# Designing a minibinder for a Nitrosomonas PAS domain protein

How can a small protein cover exposed hydrophobic side chains while accommodating the charges around them? The target, a PAS domain S-box-containing protein from Nitrosomonas, poses this problem with a helical patch of aromatic and aliphatic residues bordered by arginines and polar loops.

Target sequence: MNITSENTAELYDSRLQLRNKTTPVTLILTENGTVIESNEKSEKLLGLTIGKTGRKHISSLIPLLTEIDLLEKGNERVNPYLRFLSRIGHRFKVTGAQGRELSCLLYFSDIEYDNQHLIMVMIHPA

Starting binder, 91 residues: MSKEELIKALKLMIIAIDAAMEGDEDAKKIIKKYMSSGVFLESILDSFESNGIDVEEVFEDFKEAPSNKKGLYPLRKKHFQRMLEVLEEMN

Here is the predicted structure of the unmutated complex.
Amino acid sequence: MNITSENTAELYDSRLQLRNKTTPVTLILTENGTVIESNEKSEKLLGLTIGKTGRKHISSLIPLLTEIDLLEKGNERVNPYLRFLSRIGHRFKVTGAQGRELSCLLYFSDIEYDNQHLIMVMIHPA
Amino acid sequence: MSKEELIKALKLMIIAIDAAMEGDEDAKKIIKKYMSSGVFLESILDSFESNGIDVEEVFEDFKEAPSNKKGLYPLRKKHFQRMLEVLEEMN
Repeated sequence: MNITSENTAELYDSRLQLRNKTTPVTLILTENGTVIESNEKSEKLLGLTIGKTGRKHISSLIPLLTEIDLLEKGNERVNPYLRFLSRIGHRFKVTGAQGRELSCLLYFSDIEYDNQHLIMVMIHPA
Repeated sequence: MSKEELIKALKLMIIAIDAAMEGDEDAKKIIKKYMSSGVFLESILDSFESNGIDVEEVFEDFKEAPSNKKGLYPLRKKHFQRMLEVLEEMN
């Protein structure tokens, strides 16, 4: 299946996706794992404030990412092991608001925005 | 990859995980190579789905990951052992 021009420009605009009320808890990451965008649901669940200061690294929210690289080496795509874990329904430990420990399903996607490769993470409390 | 090639690779991975837990650095490199390969992991799961196997059900017993590296190798081993069991039972 080929991605259409609508998919590359409008459907993957992080601001439009983050404003959708039916969108799950969603984060946008740089390749380094820095959280640069979040939706209102993610801010409430995770205690995030995306602003001028205090940007967090994803590993502070998902501790397993201190042990598993976010990207596949030499390919700059989401690590296949993370996609494997998602596909098998793996429950990740996630640090929520006020340090609350959550058990969540996670889904990692490669996205393109303004010629920049970014990673979208969808978080579903289990 | 063929079913036979996947089975052979899984058996190698299980041996490598045991060696890696005992500190074998070459085994750790082998594991990292295969865990970073989308072709290997995707081929196994695609094979399951093509044969009508519910991937989430296959791994139901192992859905909680440890939060540290010490627990990651045993979990990976369980995943590979389960995949091997399923592949060997498929026709």

Every structure here is a model, and every binding outcome is a prediction rather than a measurement. Each mutant is built on and compared with the reference, the best design so far. Mutations are always in the binder.

## 1. D46T/E49Q/L75F/H79N

Q: Binder D46 and E49 form salt bridges with target R87, L75 grazes target H90, and H79 rests on target F84 and I88. Is any binding penalty predicted from D46T/E49Q/L75F/H79N?

A: Yes, a large one. T46 has no lasting contact, Q49 hydrogen-bonds to target R87, F75 only skims the surface, and N79 keeps target F84 but loses I88. Lost charge pairing and thinner packing probably both contribute.

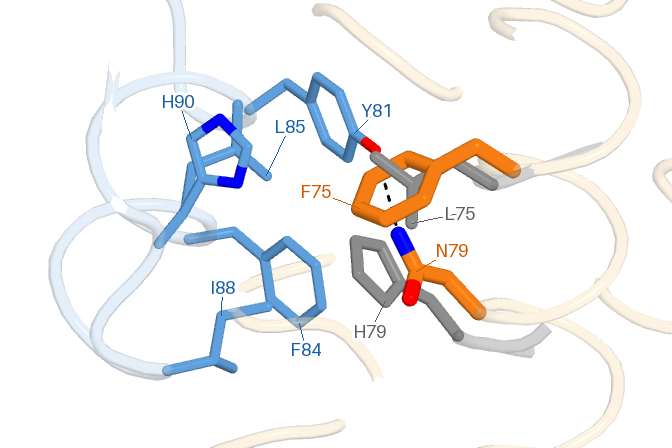
H79N and L75F near target Y81, F84, I88 and H90, with old side chains gray, new ones orange and target residues blue. Each close-up shows one of several predicted models, with close polar atoms joined by dashes; the description keeps to bonds found in a majority of the models.

## 2. S36K/L45Q/E56T/E64W

Q: Binder L45 lies against target F84, R87 and I88, and E56 against I88 and G89; S36 and E64 make only glancing contacts. Judge S36K/L45Q/E56T/E64W: does predicted binding drop?

A: Yes, sharply, and the model finds no reliable placement. Polar glutamine over the hydrophobic patch is one suspect among the four mutations.

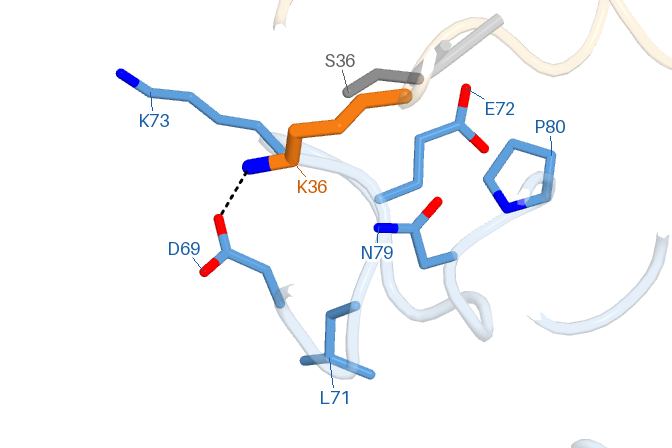
S36K beside target E72, K73, N79 and P80.

## 3. M35L

Q: M35, in binder helix 2, packs against target Y81. Does M35L reduce computed affinity?

A: No, it seems to increase, and this mutant becomes the reference. L35 meets the same tyrosine, so the contacts alone do not explain the gain. Leucine, being less flexible, may pay less to settle against the ring.

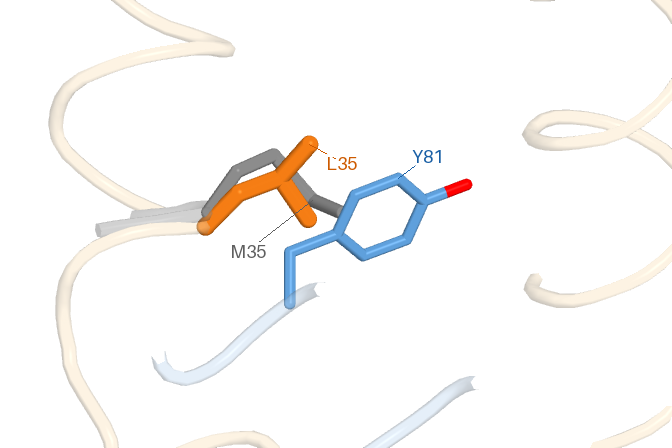
M35L beside target Y81.

## 4. S36A/L75Y

Q: Binder S36 brushes target E72, N79 and P80, and L75 brushes target H90. How does S36A/L75Y stack up against the reference on predicted binding?

A: Behind it. A36 keeps the same light contacts, while Y75 packs and hydrogen-bonds with target H90. These contacts leave the loss unexplained, though a ring may be too bulky at 75.

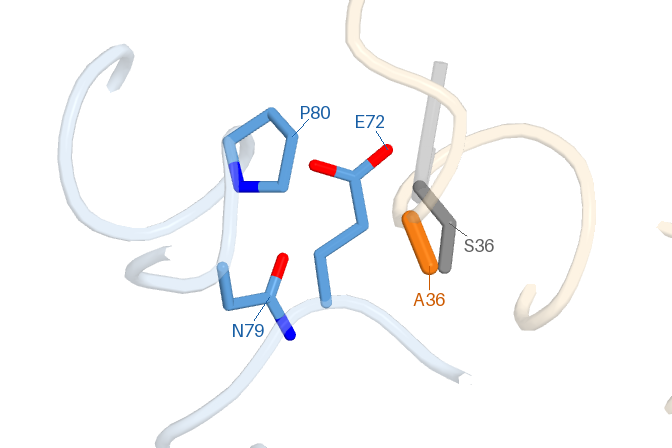
S36A beside target E72, N79 and P80.

## 5. K32E/E42M

Q: Binder K32 forms a salt bridge with target D69, while E42 hardly reaches target R87. Does the model assign a binding penalty to K32E/E42M?

A: Yes, a penalty. M42 gains packing on target R83, F84 and R87, but E32 holds no steady contact. Reversing the charge opposite an aspartate plausibly outweighs the added packing.

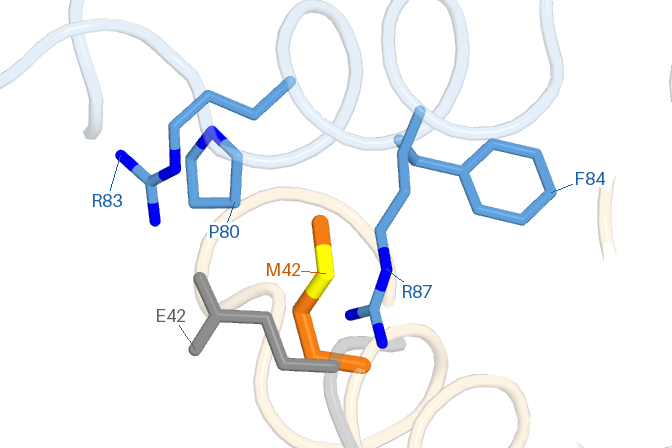
E42M near target P80, R83, F84 and R87.

## 6. L35K/L41D/D46S/R76K

Q: Binder L35, L41 and R76 all touch target Y81, L41 also meets F84, and D46 pairs with target R87. Does modelled binding drop with L35K/L41D/D46S/R76K?

A: Yes, steeply, with no trustworthy complex. Charges at 35 and 41 would have to shed water to cover the aromatic patch, a likely cost, although no mutation is isolated.

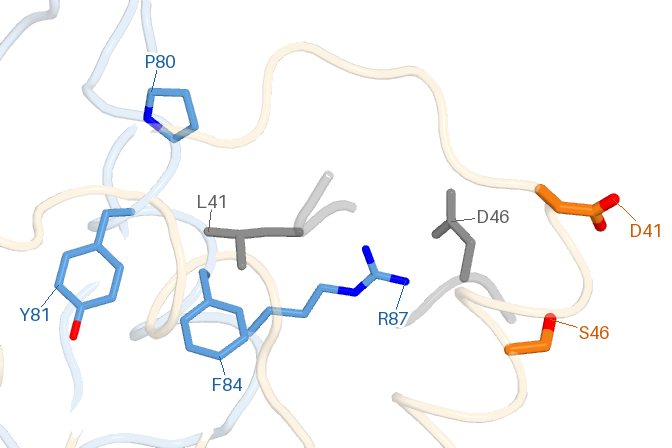
L41D and D46S laid onto the earlier design's pose, near target Y81, F84 and R87.

## 7. L35V/K69N

Q: Binder L35 rests on target Y81, and K69 on target E67. Does L35V/K69N reduce predicted affinity?

A: Yes, it seems to decrease. V35 still touches the tyrosine, while N69 moves to target P63 and L64. Valine's shorter reach or the loss of a positive charge near target E67 could be responsible.

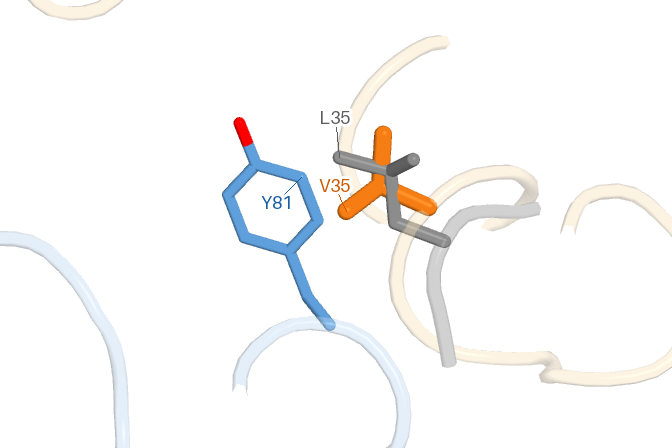
L35V beside target Y81.

## 8. A65S

Q: A65, in a binder loop, lightly touches target H90, R91 and K93. Where does A65S stand against the reference in computed binding?

A: Roughly level, so the reference stays. S65 makes a backbone hydrogen bond with target R91 and packs on F92. The new bond may simply replace one made with water.

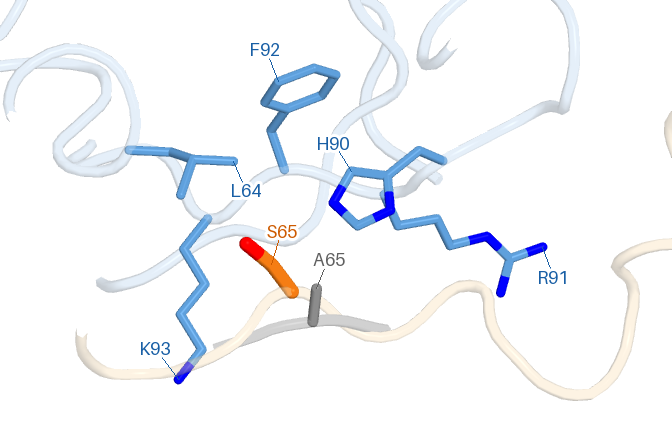
A65S near target H90, R91, F92 and K93.

## 9. L45F/A65D

Q: L45, in binder helix 3, covers target F84, R87 and I88, while A65 skims the target around H90. Is a binding penalty expected from L45F/A65D?

A: Yes, a heavy one. F45 keeps leucine's partners and D65 only grazes target H90. Elsewhere, binder L41, D46 and V55 lose target Y81, R87 and I88, respectively. The larger ring may wedge its neighbours away, though aspartate could also contribute.

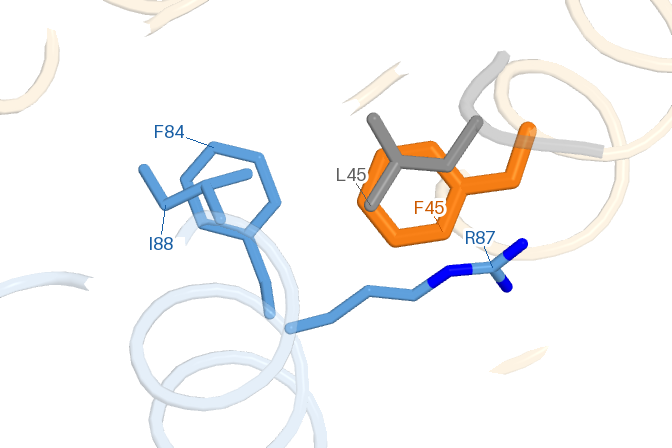
L45F against target F84, R87 and I88.

## 10. E56D/F59R/F62L/P66D

Q: Binder E56 contacts target I88 and G89, F59 covers target F84 and I88, and F62 and P66 barely reach the target. Judge E56D/F59R/F62L/P66D: does predicted binding fall?

A: Yes, by a wide margin, and no convincing pose emerges. Replacing a hydrophobic ring with charged arginine at 59 is a plausible cause, but is not tested alone.

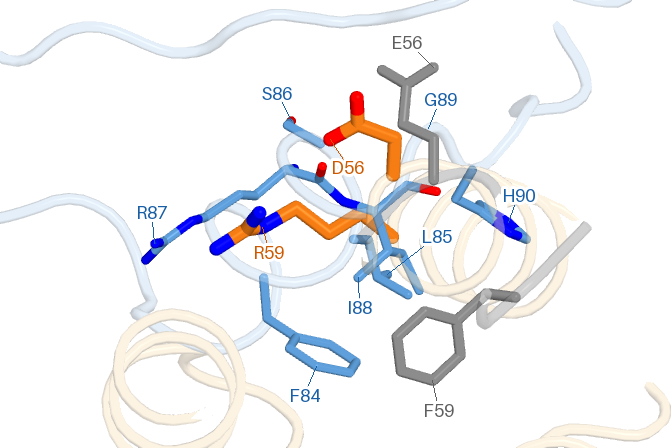
E56D and F59R laid onto the earlier design's pose, near target F84, R87, I88 and G89.

## 11. E49D

Q: Binder E49 forms a salt bridge with target R87. Does E49D lower modelled affinity?

A: Yes, it appears to. D49 keeps the bridge, but binder D46 loses its own and L45 leaves target I88. Despite new contacts elsewhere, the shorter acid may reach the arginine only by disturbing its neighbours.

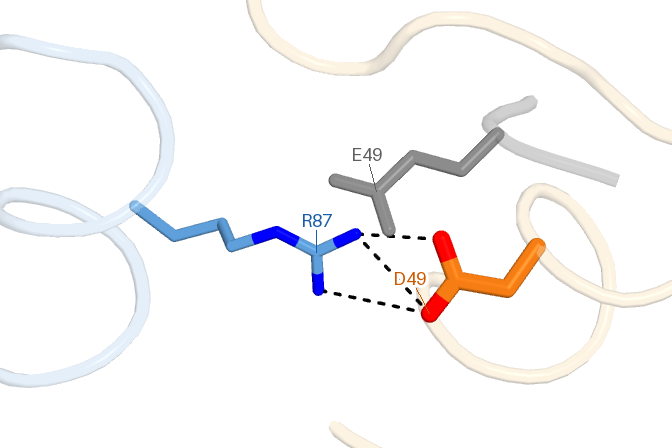
E49D beside target R87.

## 12. E49R

Q: Start again from binder E49, paired with target R87. How does E49R compare with the reference on predicted binding?

A: Far behind, with no dependable placement. Arginine would face arginine, probably turning attraction into repulsion. Together with E49D, this suggests that both charge and length matter here.

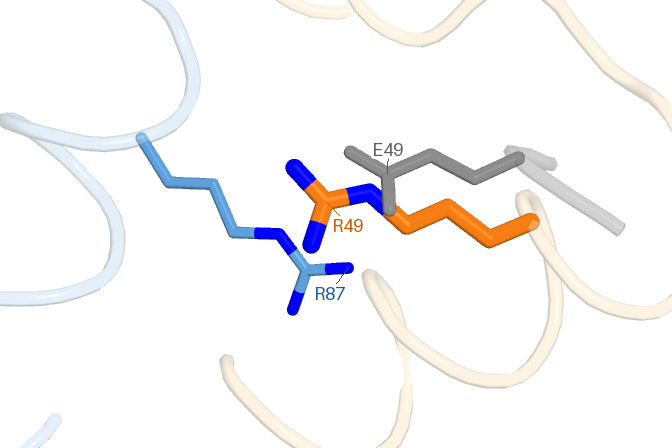
E49R laid onto the earlier design's pose, beside target R87.

## 13. K33S/L41M/E42Y/A65S

Q: Binder K33 has no stable contact, L41 packs on target Y81 and F84, and E42 and A65 touch the target lightly. Any predicted binding penalty from K33S/L41M/E42Y/A65S?

A: None; it is a bonus, and all four mutations enter the reference. S33 hydrogen-bonds to target K73, M41 and Y42 both reach target P80, and S65 hydrogen-bonds to target H90 and R91. Broader coverage may offset the contacts that binder L45 and D46 lose with target R87. A65S was neutral alone, so the gain probably needs at least one of the others.

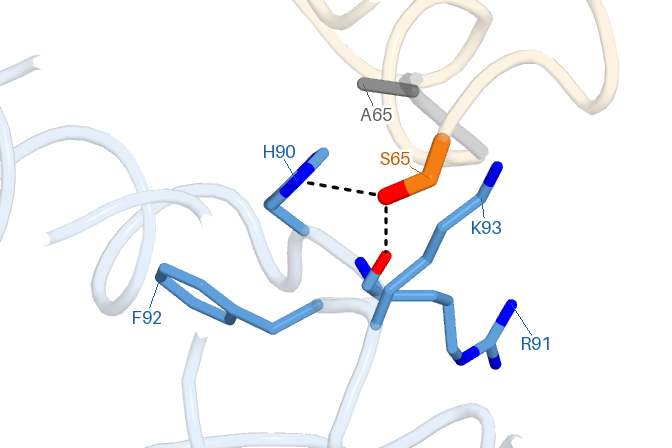
A65S near target H90, R91, F92 and K93.

## 14. S36Y

Q: Binder S36 now shares a backbone hydrogen bond with target K73. Judge S36Y: does computed binding drop?

A: Yes, it drops. Y36 packs on target I68, D69 and N79 and hydrogen-bonds to the D69 backbone. However, the bond to target K73 disappears, and binder M41 leaves target Y81. The ring seems to win its contacts by displacing better ones.

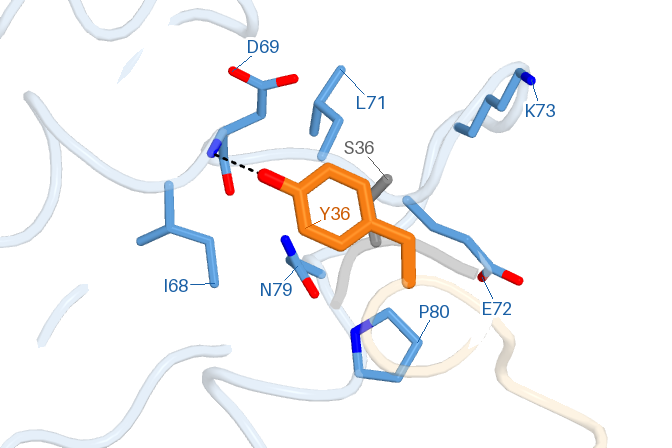
S36Y near target I68, D69, K73 and N79.

## 15. K32W/F62L/K63E/E64S

Q: Binder K32 and E64 form salt bridges with target D69 and R91, respectively. Binder K63 hydrogen-bonds through its backbone to target H90 and R91, and F62 grazes target I88. Does K32W/F62L/K63E/E64S reduce expected affinity?

A: Yes, greatly. The binder shifts, W32 and S64 barely meet the target, and L62 and E63 hold no steady contact. Losing polar anchors on both flanks probably unsettles the interface.

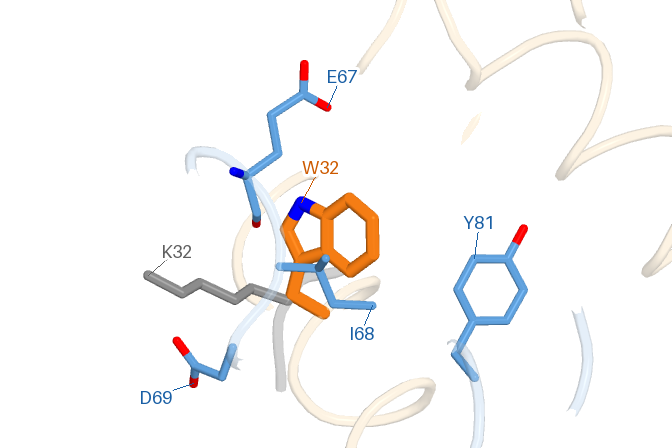
K32W near target E67, I68, D69 and Y81.

## 16. S36A/V55L

Q: Binder S36 bonds through its backbone to target K73, and V55, in helix 4, packs on target R87. How does S36A/V55L stack up on predicted binding?

A: Ahead, so it becomes the reference. Both positions keep their contacts, while binder Y42 gains packing and a hydrogen bond with target R83, and binder E56 trades target R87 for I88. Leucine may fill the space better. S36A also appeared in the weaker mutant 4, and neither mutation is tested alone.

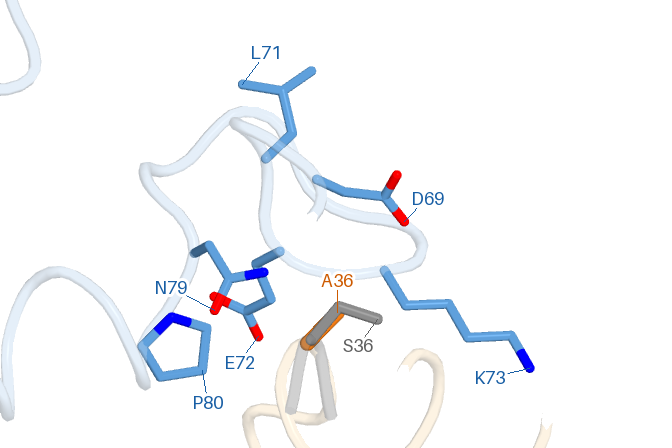
S36A near target E72, K73, N79 and P80.

## What this target wants

The best design carries K33S/M35L/S36A/L41M/E42Y/V55L/A65S. Its modelled interface is confident, and it is predicted to bind far better than the start.

Final binder: MSKEELIKALKLMIIAIDAAMEGDEDAKKIIKSYLASGVFMYSILDSFESNGIDLEEVFEDFKESPSNKKGLYPLRKKHFQRMLEVLEEMN

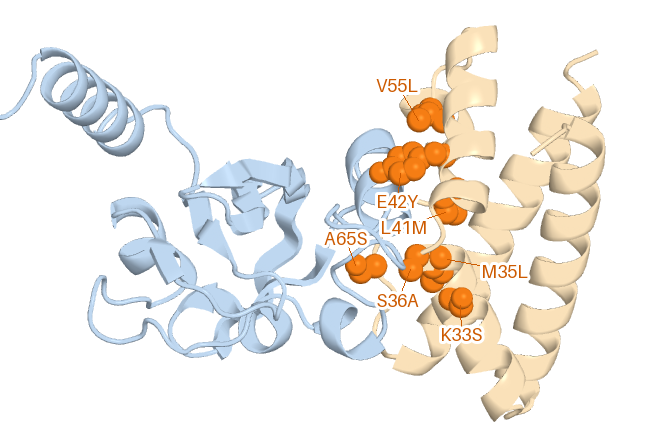
The final complex, with the target pale blue, the binder pale orange and side chains that differ from the start as orange spheres.

The predictions favor hydrophobic cover over target P80, Y81, F84 and I88, supplied by binder L35, M41, L45, F59 and M83, with R76 and H79 alongside. Leucine at 35 is the only improvement traced to a single mutation. Binder Y42 and L55 extend the packing to target R83 and R87.

Around this core, the models favor complementary charges: binder K32 with target D69, binder K69 with target E67, and binder E64 with target R91. Glutamate at binder 49 beats aspartate and arginine, although its salt bridge is absent from the final model. Small residues at binder 33, 36 and 65 accompany hydrogen bonding to target K73, H90 and R91.

The predictions argue against tyrosine at binder 36 and positive charge facing target R87. Less directly, since these mutations came in groups, they disfavor new charges in the hydrophobic core, rings at binder 45 or 75, and removal of the flanking salt bridges.